# Side-chain recognition between a minibinder and a receiver domain

The target was a response regulator receiver domain-containing protein from Friedmanniella: MIRVLVADDHPFVRAGVAELLKSAEGVELVGQCADGAEVVQVADALEPDVIVMDVDTPVQSGFEATRQLMSRHPDLRVIILSVSVVTGGGPAMAARAGAVGYILKGQPAHLLEAVRAVAAGGTAWPPTFTPPTNEAEPGR

The starting design was a 71-residue minibinder: SKEERRERLFEIFVESYKIESKKFKDFSPSEIKKKVIKYAIIYLPLQGFDPEVKEDLIFALKRFLELLARQ

Folding the sequences together gives this model.
């Protein structure tokens, strides 16, 4: 049973992702939070296996929340979820923040596969993206 | 259960509007409405484009738009 936390500040996106995960076999939605600032505290309390982190916000991104999560929980698996396909650097920014996957919201089969893959110790990057090798920051 | 889904989706429309209005205080009501609809459209692929979910989403959207029009 893969324990998943969803962090998204958009009620429709949060509801849609949560419902997708609740319908999936072998996946348990253990919590939801609307605010990237609260996700660190919720992760501390729930100790999820995987966090699905939405970064499609106007002001700041789940990238900063991911960086904070990784500094506190180096073994946590974070998948960045984005509705925006435009503007390069999204996957690279996710990798730099310590995420292990980057998925577009319009592809729900990819999200479930990504959750399962990263929970098993793998990654979930777009086919055209080659993540950088570990730089000093991952601390693993 | 259709009635429950429609009510839940309507409540999400209302919540989305309140949150986006607080977040983007410089946006007009029409602009906030458009943002909410954009996020609601993203909900469909997350549900696998289920036709019954689409029907219920459209029903809830119409109710939401009627609510806004009275304001």
């Amino acid at each position: 049973m893969i324990r998943v936390l969803v962090a998204d500040d958009h009620p429709f996106v949060r509801a849609g992702v949560a419902e997708l995960l609740k319908s999936a076999e072998g996946v348990e939605l253990v919590g939801q939070c609307a605010d990237g600032a609260e996700v660190v505290q919720v992760a501390d309390a729930l100790e999820p296996d995987v966090i699905v982190m939405d970064v499609d916000t106007p002001v700041q991104s789940g990238f900063e929340a991911t960086r904070q999560l990784m500094s506190r929980h180096p073994d946590l698996r974070v998948i960045i979820l984005s509705v925006s396909v435009v503007t390069g650097g999204g996957p690279a920014m996710a990798a730099r923040a310590g995420a292990v996957g980057y998925i577009l919201k319009g592809q729900p089969a990819h999200l479930l596969e990504a959750v399962r893959a990263v929970a098993a110790g793998g990654t979930a990057w777009p086919p055209t993206f080659t993540p950088p090798t570990n730089e000093a920051e991952p601390g693993r | 259960s259709k009635e429950e889904r429609r009510e839940r989706l309507f409540e999400i429309f209302v919540e989305s509007y309140k949150i986006e209005s607080k977040k983007f205080k410089d946006f007009s009501p029409s602009e906030i409405k458009k943002k909410v609809i954009k996020y609601a459209i993203i909900y469909l692929p997350l549900q696998g484009f289920d036709p019954e979910v689409k029907e219920d989403l459209i029903f809830a959207l119409k109710r939401f738009l009627e609510l806004l029009a009275r304001q």

The site comprised a target helix running from P11 to L20, the preceding loop residues D9 and H10, and a second loop around K105 and G106. Target P11, F12, A15 and G16 formed a largely nonpolar surface, bordered by the charges of D9, R14 and E19. The binder met it mainly with its first two helices.

All structures and binding effects described here were computed, and none was tested by experiment. Each trial introduced mutations into the baseline, meaning the best binder design up to that point.

## Trial 1: Y39S/A40I

Y39S/A40I was predicted to make a far worse binder. In the binder's second helix, Y39 had hydrogen-bonded to and rested against target H10, while A40 touched target F12. The variant could not be placed reliably. Lost packing at 39 or crowding at 40 may have been responsible, and the starting design remained the baseline.

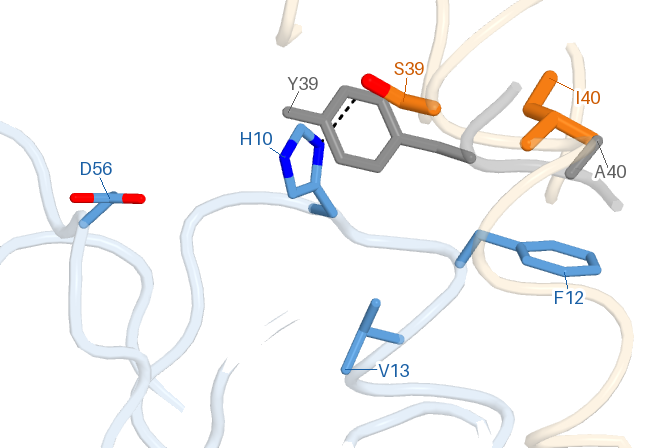
Y39S/A40I near target H10, F12 and V13, with old side chains in gray, new ones in orange and target residues in blue. In every panel, a dashed line is a polar contact in that particular model; a bond that most other predictions lack is treated as absent in the text.

## Trial 2: S16L/Y39D

Following S16L/Y39D, the complex showed severely impaired predicted binding, and the pair was discarded. Binder S16 had lain against target P11, and binder Y39 against target H10. No dependable arrangement emerged, so crowding by leucine and the cost of burying aspartate were only possible explanations.

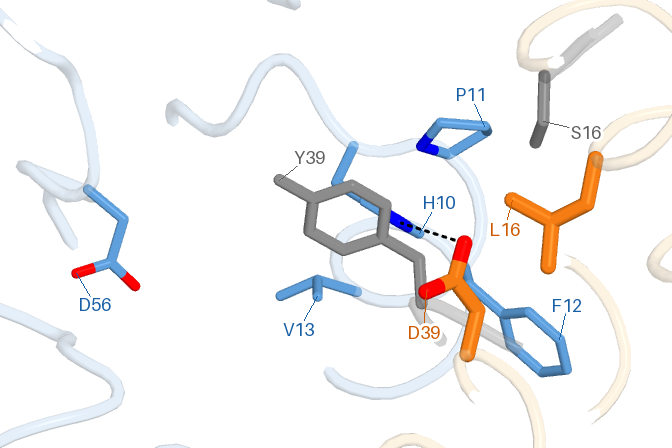
S16L/Y39D beside target H10, P11 and F12.

## Trial 3: I42L/Y43E

Under I42L/Y43E, computed affinity dropped sharply, and the baseline stood. Binder I42 had touched target V83 and K105, while binder Y43 covered target F12, A15, G16 and E19 and hydrogen-bonded to E19. The new geometry was uncertain, although a glutamate near that target carboxylate could plausibly be repelled.

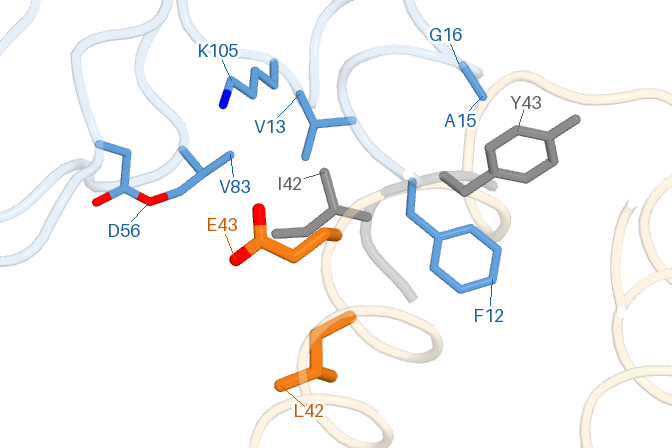
I42L/Y43E laid onto the earlier design's pose, with target F12, A15, G16, V83 and K105.

## Trial 4: Y39Q

Y39Q gave a better binder in the prediction and became the baseline. Glutamine lost the tyrosine's hydrogen bond to target H10 but stayed against that residue and also reached target F12. The bond was apparently dispensable, and a slimmer, flexible side chain may have fitted better beside the two rings.

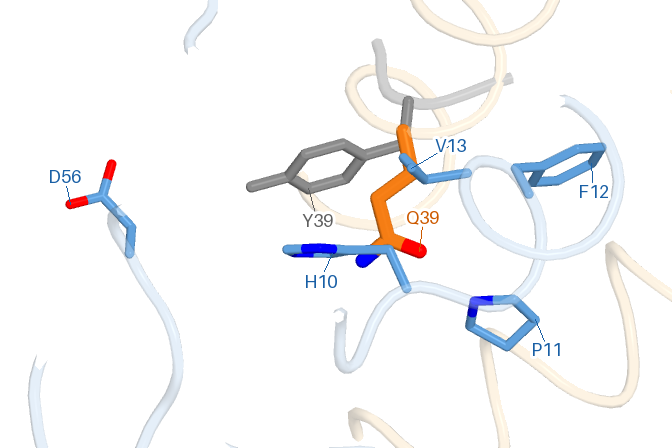
Y39Q with target H10, P11, F12 and V13.

## Trial 5: P45Q

Following P45Q, the modeled complex showed improved binding, and the mutation was carried forward. Both residues lay against target G106, so the contacts did not explain the gain. Proline lacks a backbone amide hydrogen and restricts chain geometry, and its removal may have relaxed the binder's second helix.

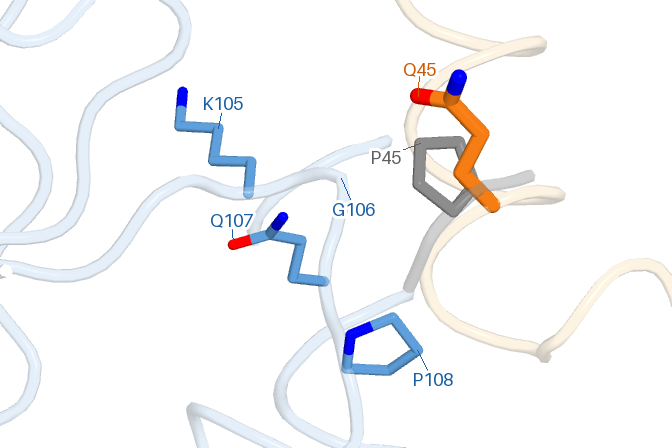
P45Q beside the target loop from K105 to P108.

## Trial 6: I12V/Q47E

Under I12V/Q47E, predicted affinity moved downward, and neither mutation was kept. Valine preserved the contacts with target P11 and F12, and binder S16 gained one with F12. Binder Q47 had hydrogen-bonded to the backbone of target G16, whereas glutamate sat close to target E19. Repulsion between the acids was a likely cause, though the smaller valine could have contributed.

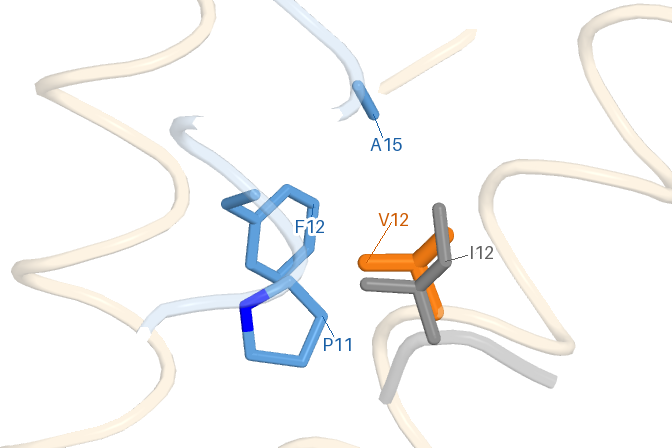
I12V against target P11, F12 and A15.

## Trial 7: Y43M/L46W

The prediction for Y43M/L46W was a much poorer binder, and the baseline was retained. Methionine touched target F12 and G16 but lost A15 and E19. Tryptophan extended beyond the leucine's contacts to target V13, L20, L81, K105 and L111. Binder Q47 shifted from target G16 to P108 and A109, and binder R8 approached the like charge of target K22. The bulky indole may have rearranged the interface, but its effect was not isolated.

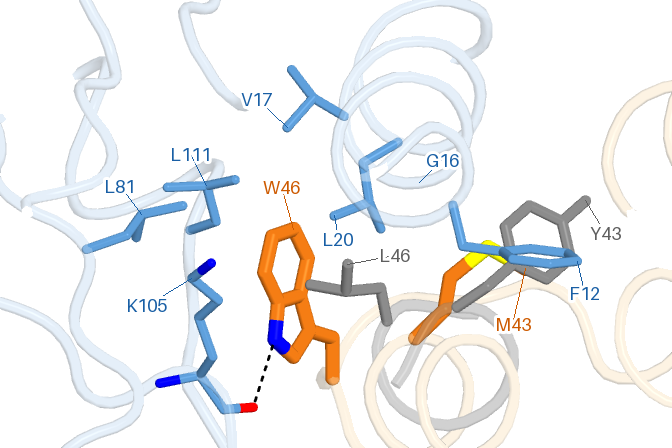
Y43M/L46W among target F12, G16, V17, L20, L81, K105 and L111.

## Trial 8: Y43L

Following Y43L, computed binding was greatly impaired, and tyrosine was retained. Leucine still covered target F12, A15 and G16 but neither touched nor hydrogen-bonded to E19. New contacts from binder S16 to target F12 and binder Q45 to target P108 did not compensate. Nonpolar bulk alone seemed insufficient at this position.

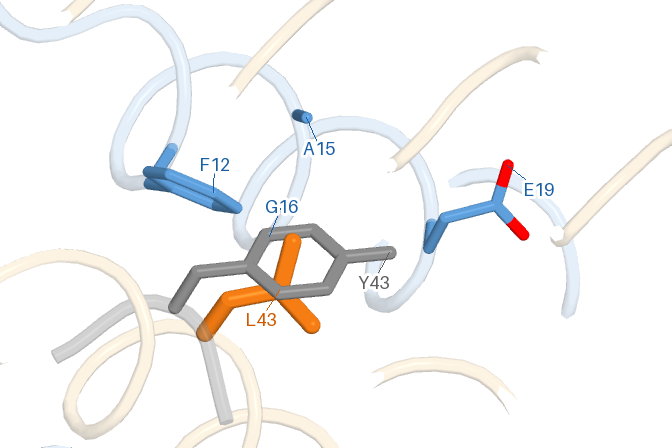
Y43L facing target F12, A15, G16 and E19.

## Trial 9: Y43K/Q45L

Under Y43K/Q45L, expected affinity fell steeply, and both mutations were dropped. They replaced the tyrosine lying along the target helix and the glutamine beside target G106. Without a trustworthy model of the complex, the loss could not be traced to either substitution.

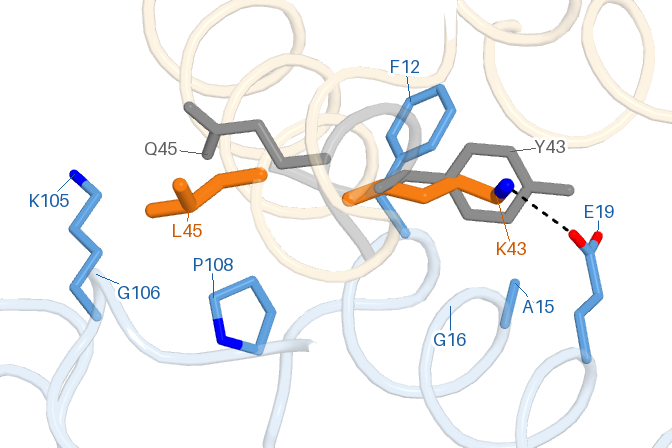
Y43K/Q45L near target F12, G16, E19, G106 and P108.

## Trial 10: Y43K

Y43K alone was predicted to give a far weaker binder and was not adopted. Lysine kept the contacts with target F12, A15 and G16 and formed a salt bridge with E19. Binder Q47 also switched its hydrogen bond from target G16 to E19. A complementary charge apparently could not replace the broad, rigid ring of tyrosine.

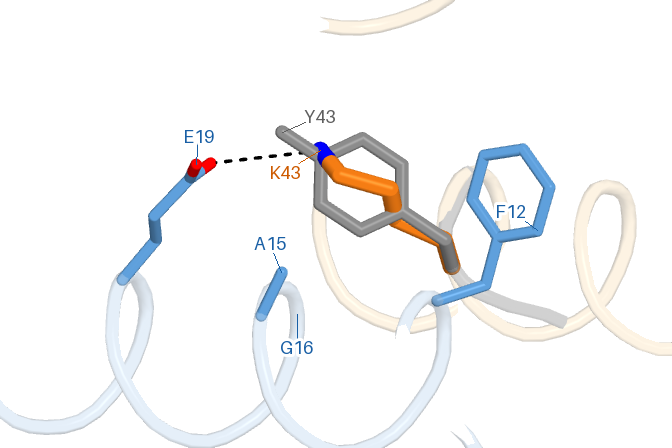
Y43K alongside target F12, A15, G16 and E19.

## Trial 11: I42L

Following I42L, predicted binding was essentially unchanged, and the baseline kept isoleucine. Both isomers touched target V13 and K105, suggesting that branching mattered little here. This tolerance pointed to Y43E as the more likely source of the loss in trial 3.

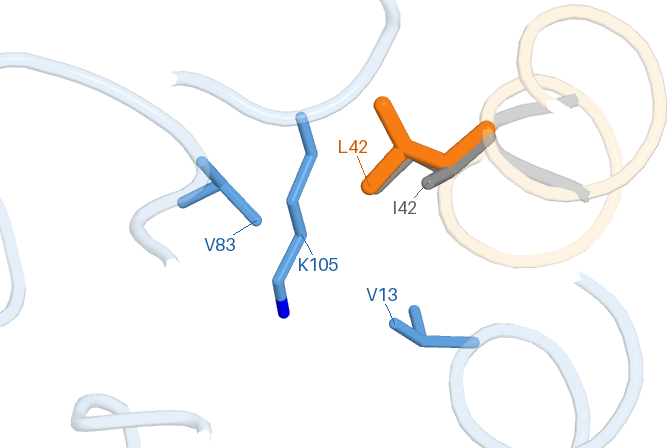
I42L near target V13, V83 and K105.

## Trial 12: I12L/Q45K

Under I12L/Q45K, modeled affinity moved upward, and the pair entered the baseline. Leucine held the contacts with target P11 and F12 and added A15, while lysine lay against target G106 as glutamine had. Wider nonpolar coverage was a plausible explanation, but neither mutation was tested alone.

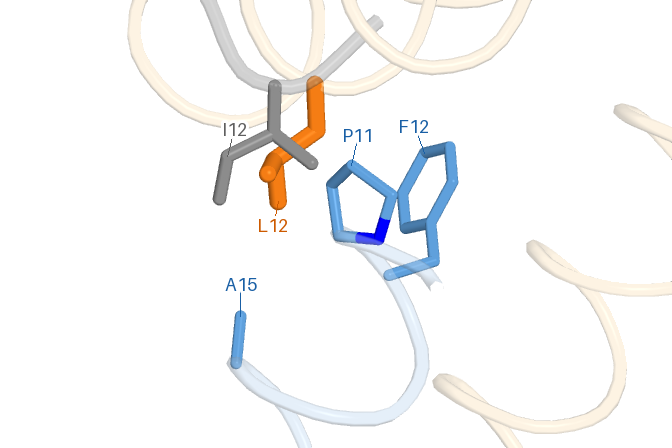
I12L against target P11, F12 and A15.

## Trial 13: F13L

F13L produced a far worse binder by prediction, so phenylalanine stayed. Both side chains reached from the binder's first helix to target F12, and binder L9 gained a contact with that ring. These modest differences did not explain so large a loss.

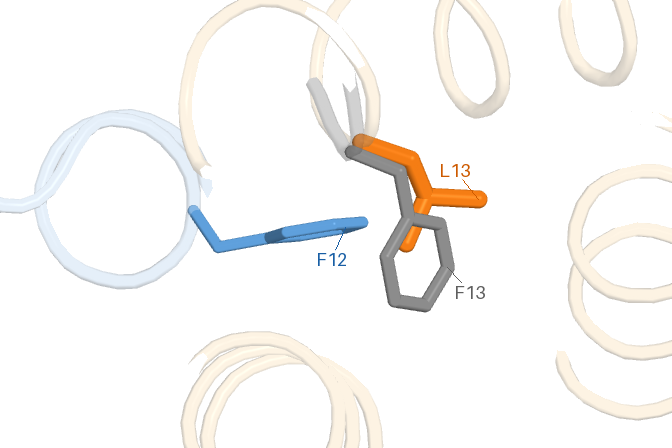
Binder mutation F13L beside target F12.

## Trial 14: R8H

Following R8H, the complex showed about the same computed binding, and the baseline was unchanged. The arginine's salt bridge to target E19 gave way to a hydrogen bond from histidine. A full positive charge therefore seemed unnecessary at this first-helix position.

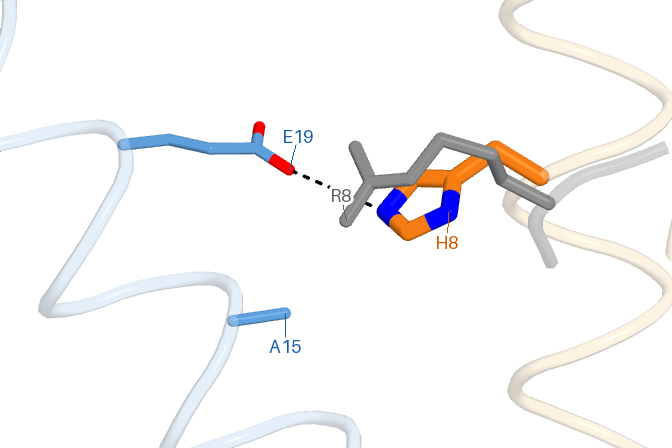
R8H near target A15 and E19.

## Trial 15: I19Q/Y43M

Under I19Q/Y43M, predicted affinity declined, and the pair was set aside. Glutamine kept the isoleucine's contact with target P11 and added a hydrogen bond to the backbone of target D9. Of the tyrosine's target partners, methionine retained only F12. Binder S16 also reached that ring, while binder R8 lost its salt bridge to target E19. Reduced coverage of the target helix may have outweighed the gains.

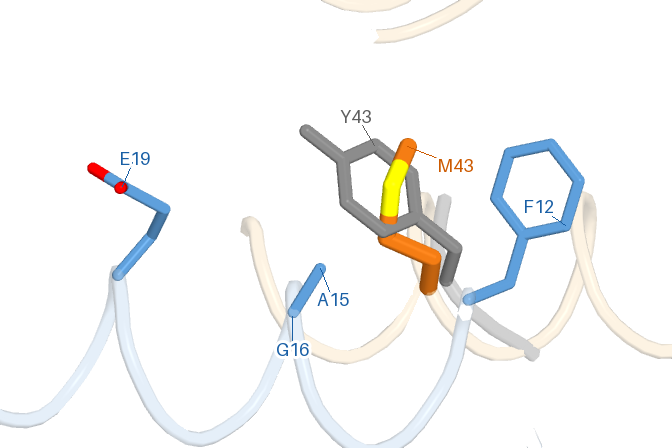
Y43M opposite target F12, A15, G16 and E19.

## Trial 16: F13S

F13S was predicted to be a roughly neutral change and was not carried forward. Serine, like phenylalanine, touched target F12. Its tolerance argued against a need for an aromatic or large residue here, and the contacts did not reveal why leucine had fared so much worse.

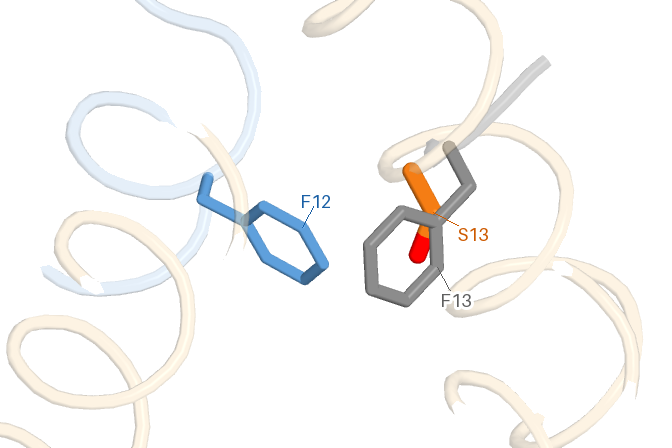
Binder mutation F13S beside target F12.

## Trial 17: R8Y/F13L

Following R8Y/F13L, modeled binding was strongly impaired, and the baseline held. Tyrosine replaced the salt bridge to target E19 with a hydrogen bond. Binder L13 remained on target F12, again joined by binder L9, and binder Q39 reached target V13. F13L alone had caused a large loss, making it the likelier cause.

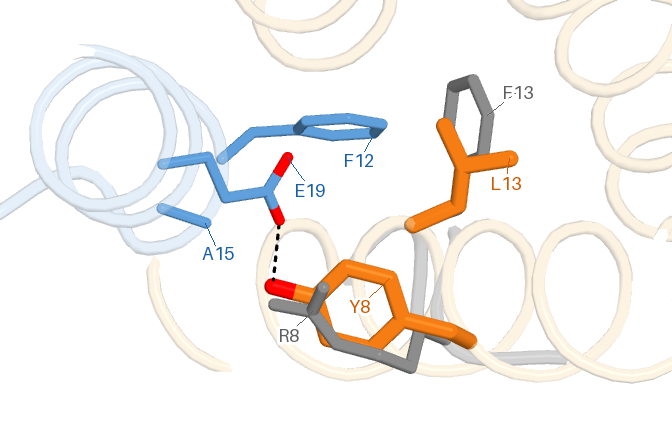
R8Y/F13L with target F12, A15 and E19.

## Trial 18: Q47K/L65E

Under Q47K/L65E, computed affinity rose, and both mutations joined the baseline. Lysine exchanged the hydrogen bond to the target G16 backbone for a salt bridge with E19. Binder V36 and L46 gained contacts with target F12 and G106, respectively. Position 65, in the binder's third helix, made no persistent target contact before or after. Charge pairing at 47 would fit both this result and trial 6, although L65E could have acted indirectly.

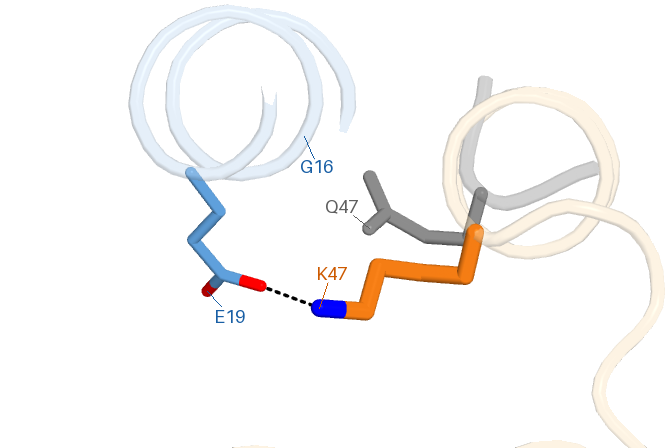
Q47K beside target G16 and E19.

## Trial 19: Y43E

Y43E alone was expected to make a far worse binder and was rejected. The tyrosine had spanned target F12, A15, G16 and E19, whereas the variant had no reliable placement. Glutamate probably combined the cost of losing the ring with repulsion from target E19.

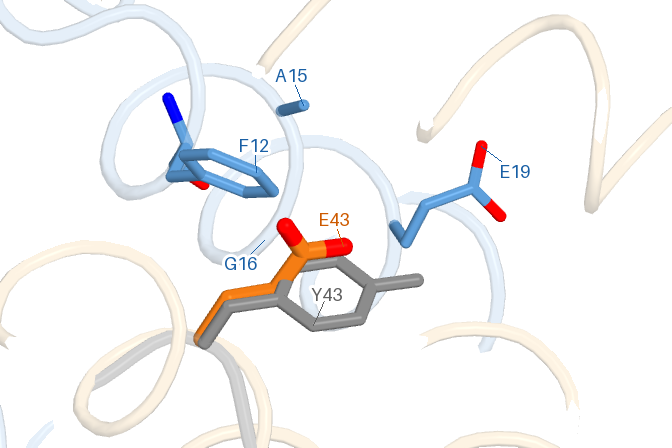
Y43E with target F12, A15, G16 and E19.

## What the target favored

The best design came from trial 18 and carried I12L/Y39Q/P45K/Q47K/L65E relative to the start. It had a confidently modeled interface and was predicted to bind far better than the starting design.

Its sequence was: SKEERRERLFELFVESYKIESKKFKDFSPSEIKKKVIKQAIIYLKLKGFDPEVKEDLIFALKRFEELLARQ

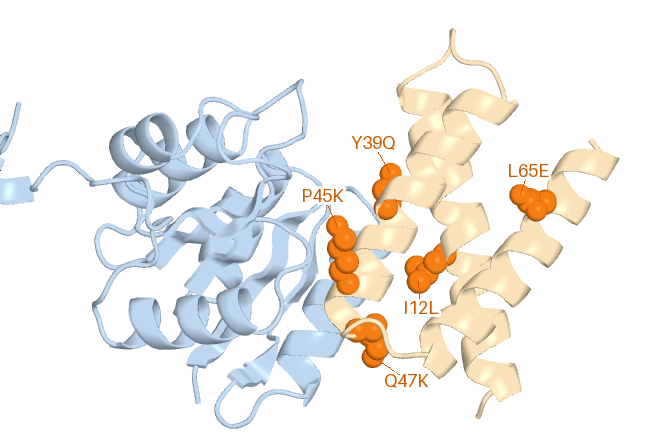
The final complex, with the target in pale blue, the binder in pale orange and side chains that differ from the start as orange spheres.

The predictions favored a binder that enclosed target P11 and F12 and laid a tyrosine along the adjoining helix. Binder Y43 combined ring packing with a hydrogen bond to target E19, and every variant that replaced it lost ground. Glutamine was preferred to tyrosine at binder position 39 and to proline at 45, where lysine also served. Leucine at 12 and lysine at 47 each belonged to an improving pair, while 42 accepted isoleucine or leucine. Binder L46 lay against target G16 and V17, and binder E15 and K23, never varied, paired with target R14 and D9.

The predictions disfavored leucine at binder position 13, despite tolerating serine, and went against variants placing glutamate at 43 or 47, near target E19. Serine or aspartate at 39 and the larger residues tried at 16, 40 and 46 appeared only in unfavorable pairs, so they warranted caution without individual blame. Overall, the favored design joined close nonpolar packing to complementary charges at its border, and added contacts alone did not ensure better predicted binding.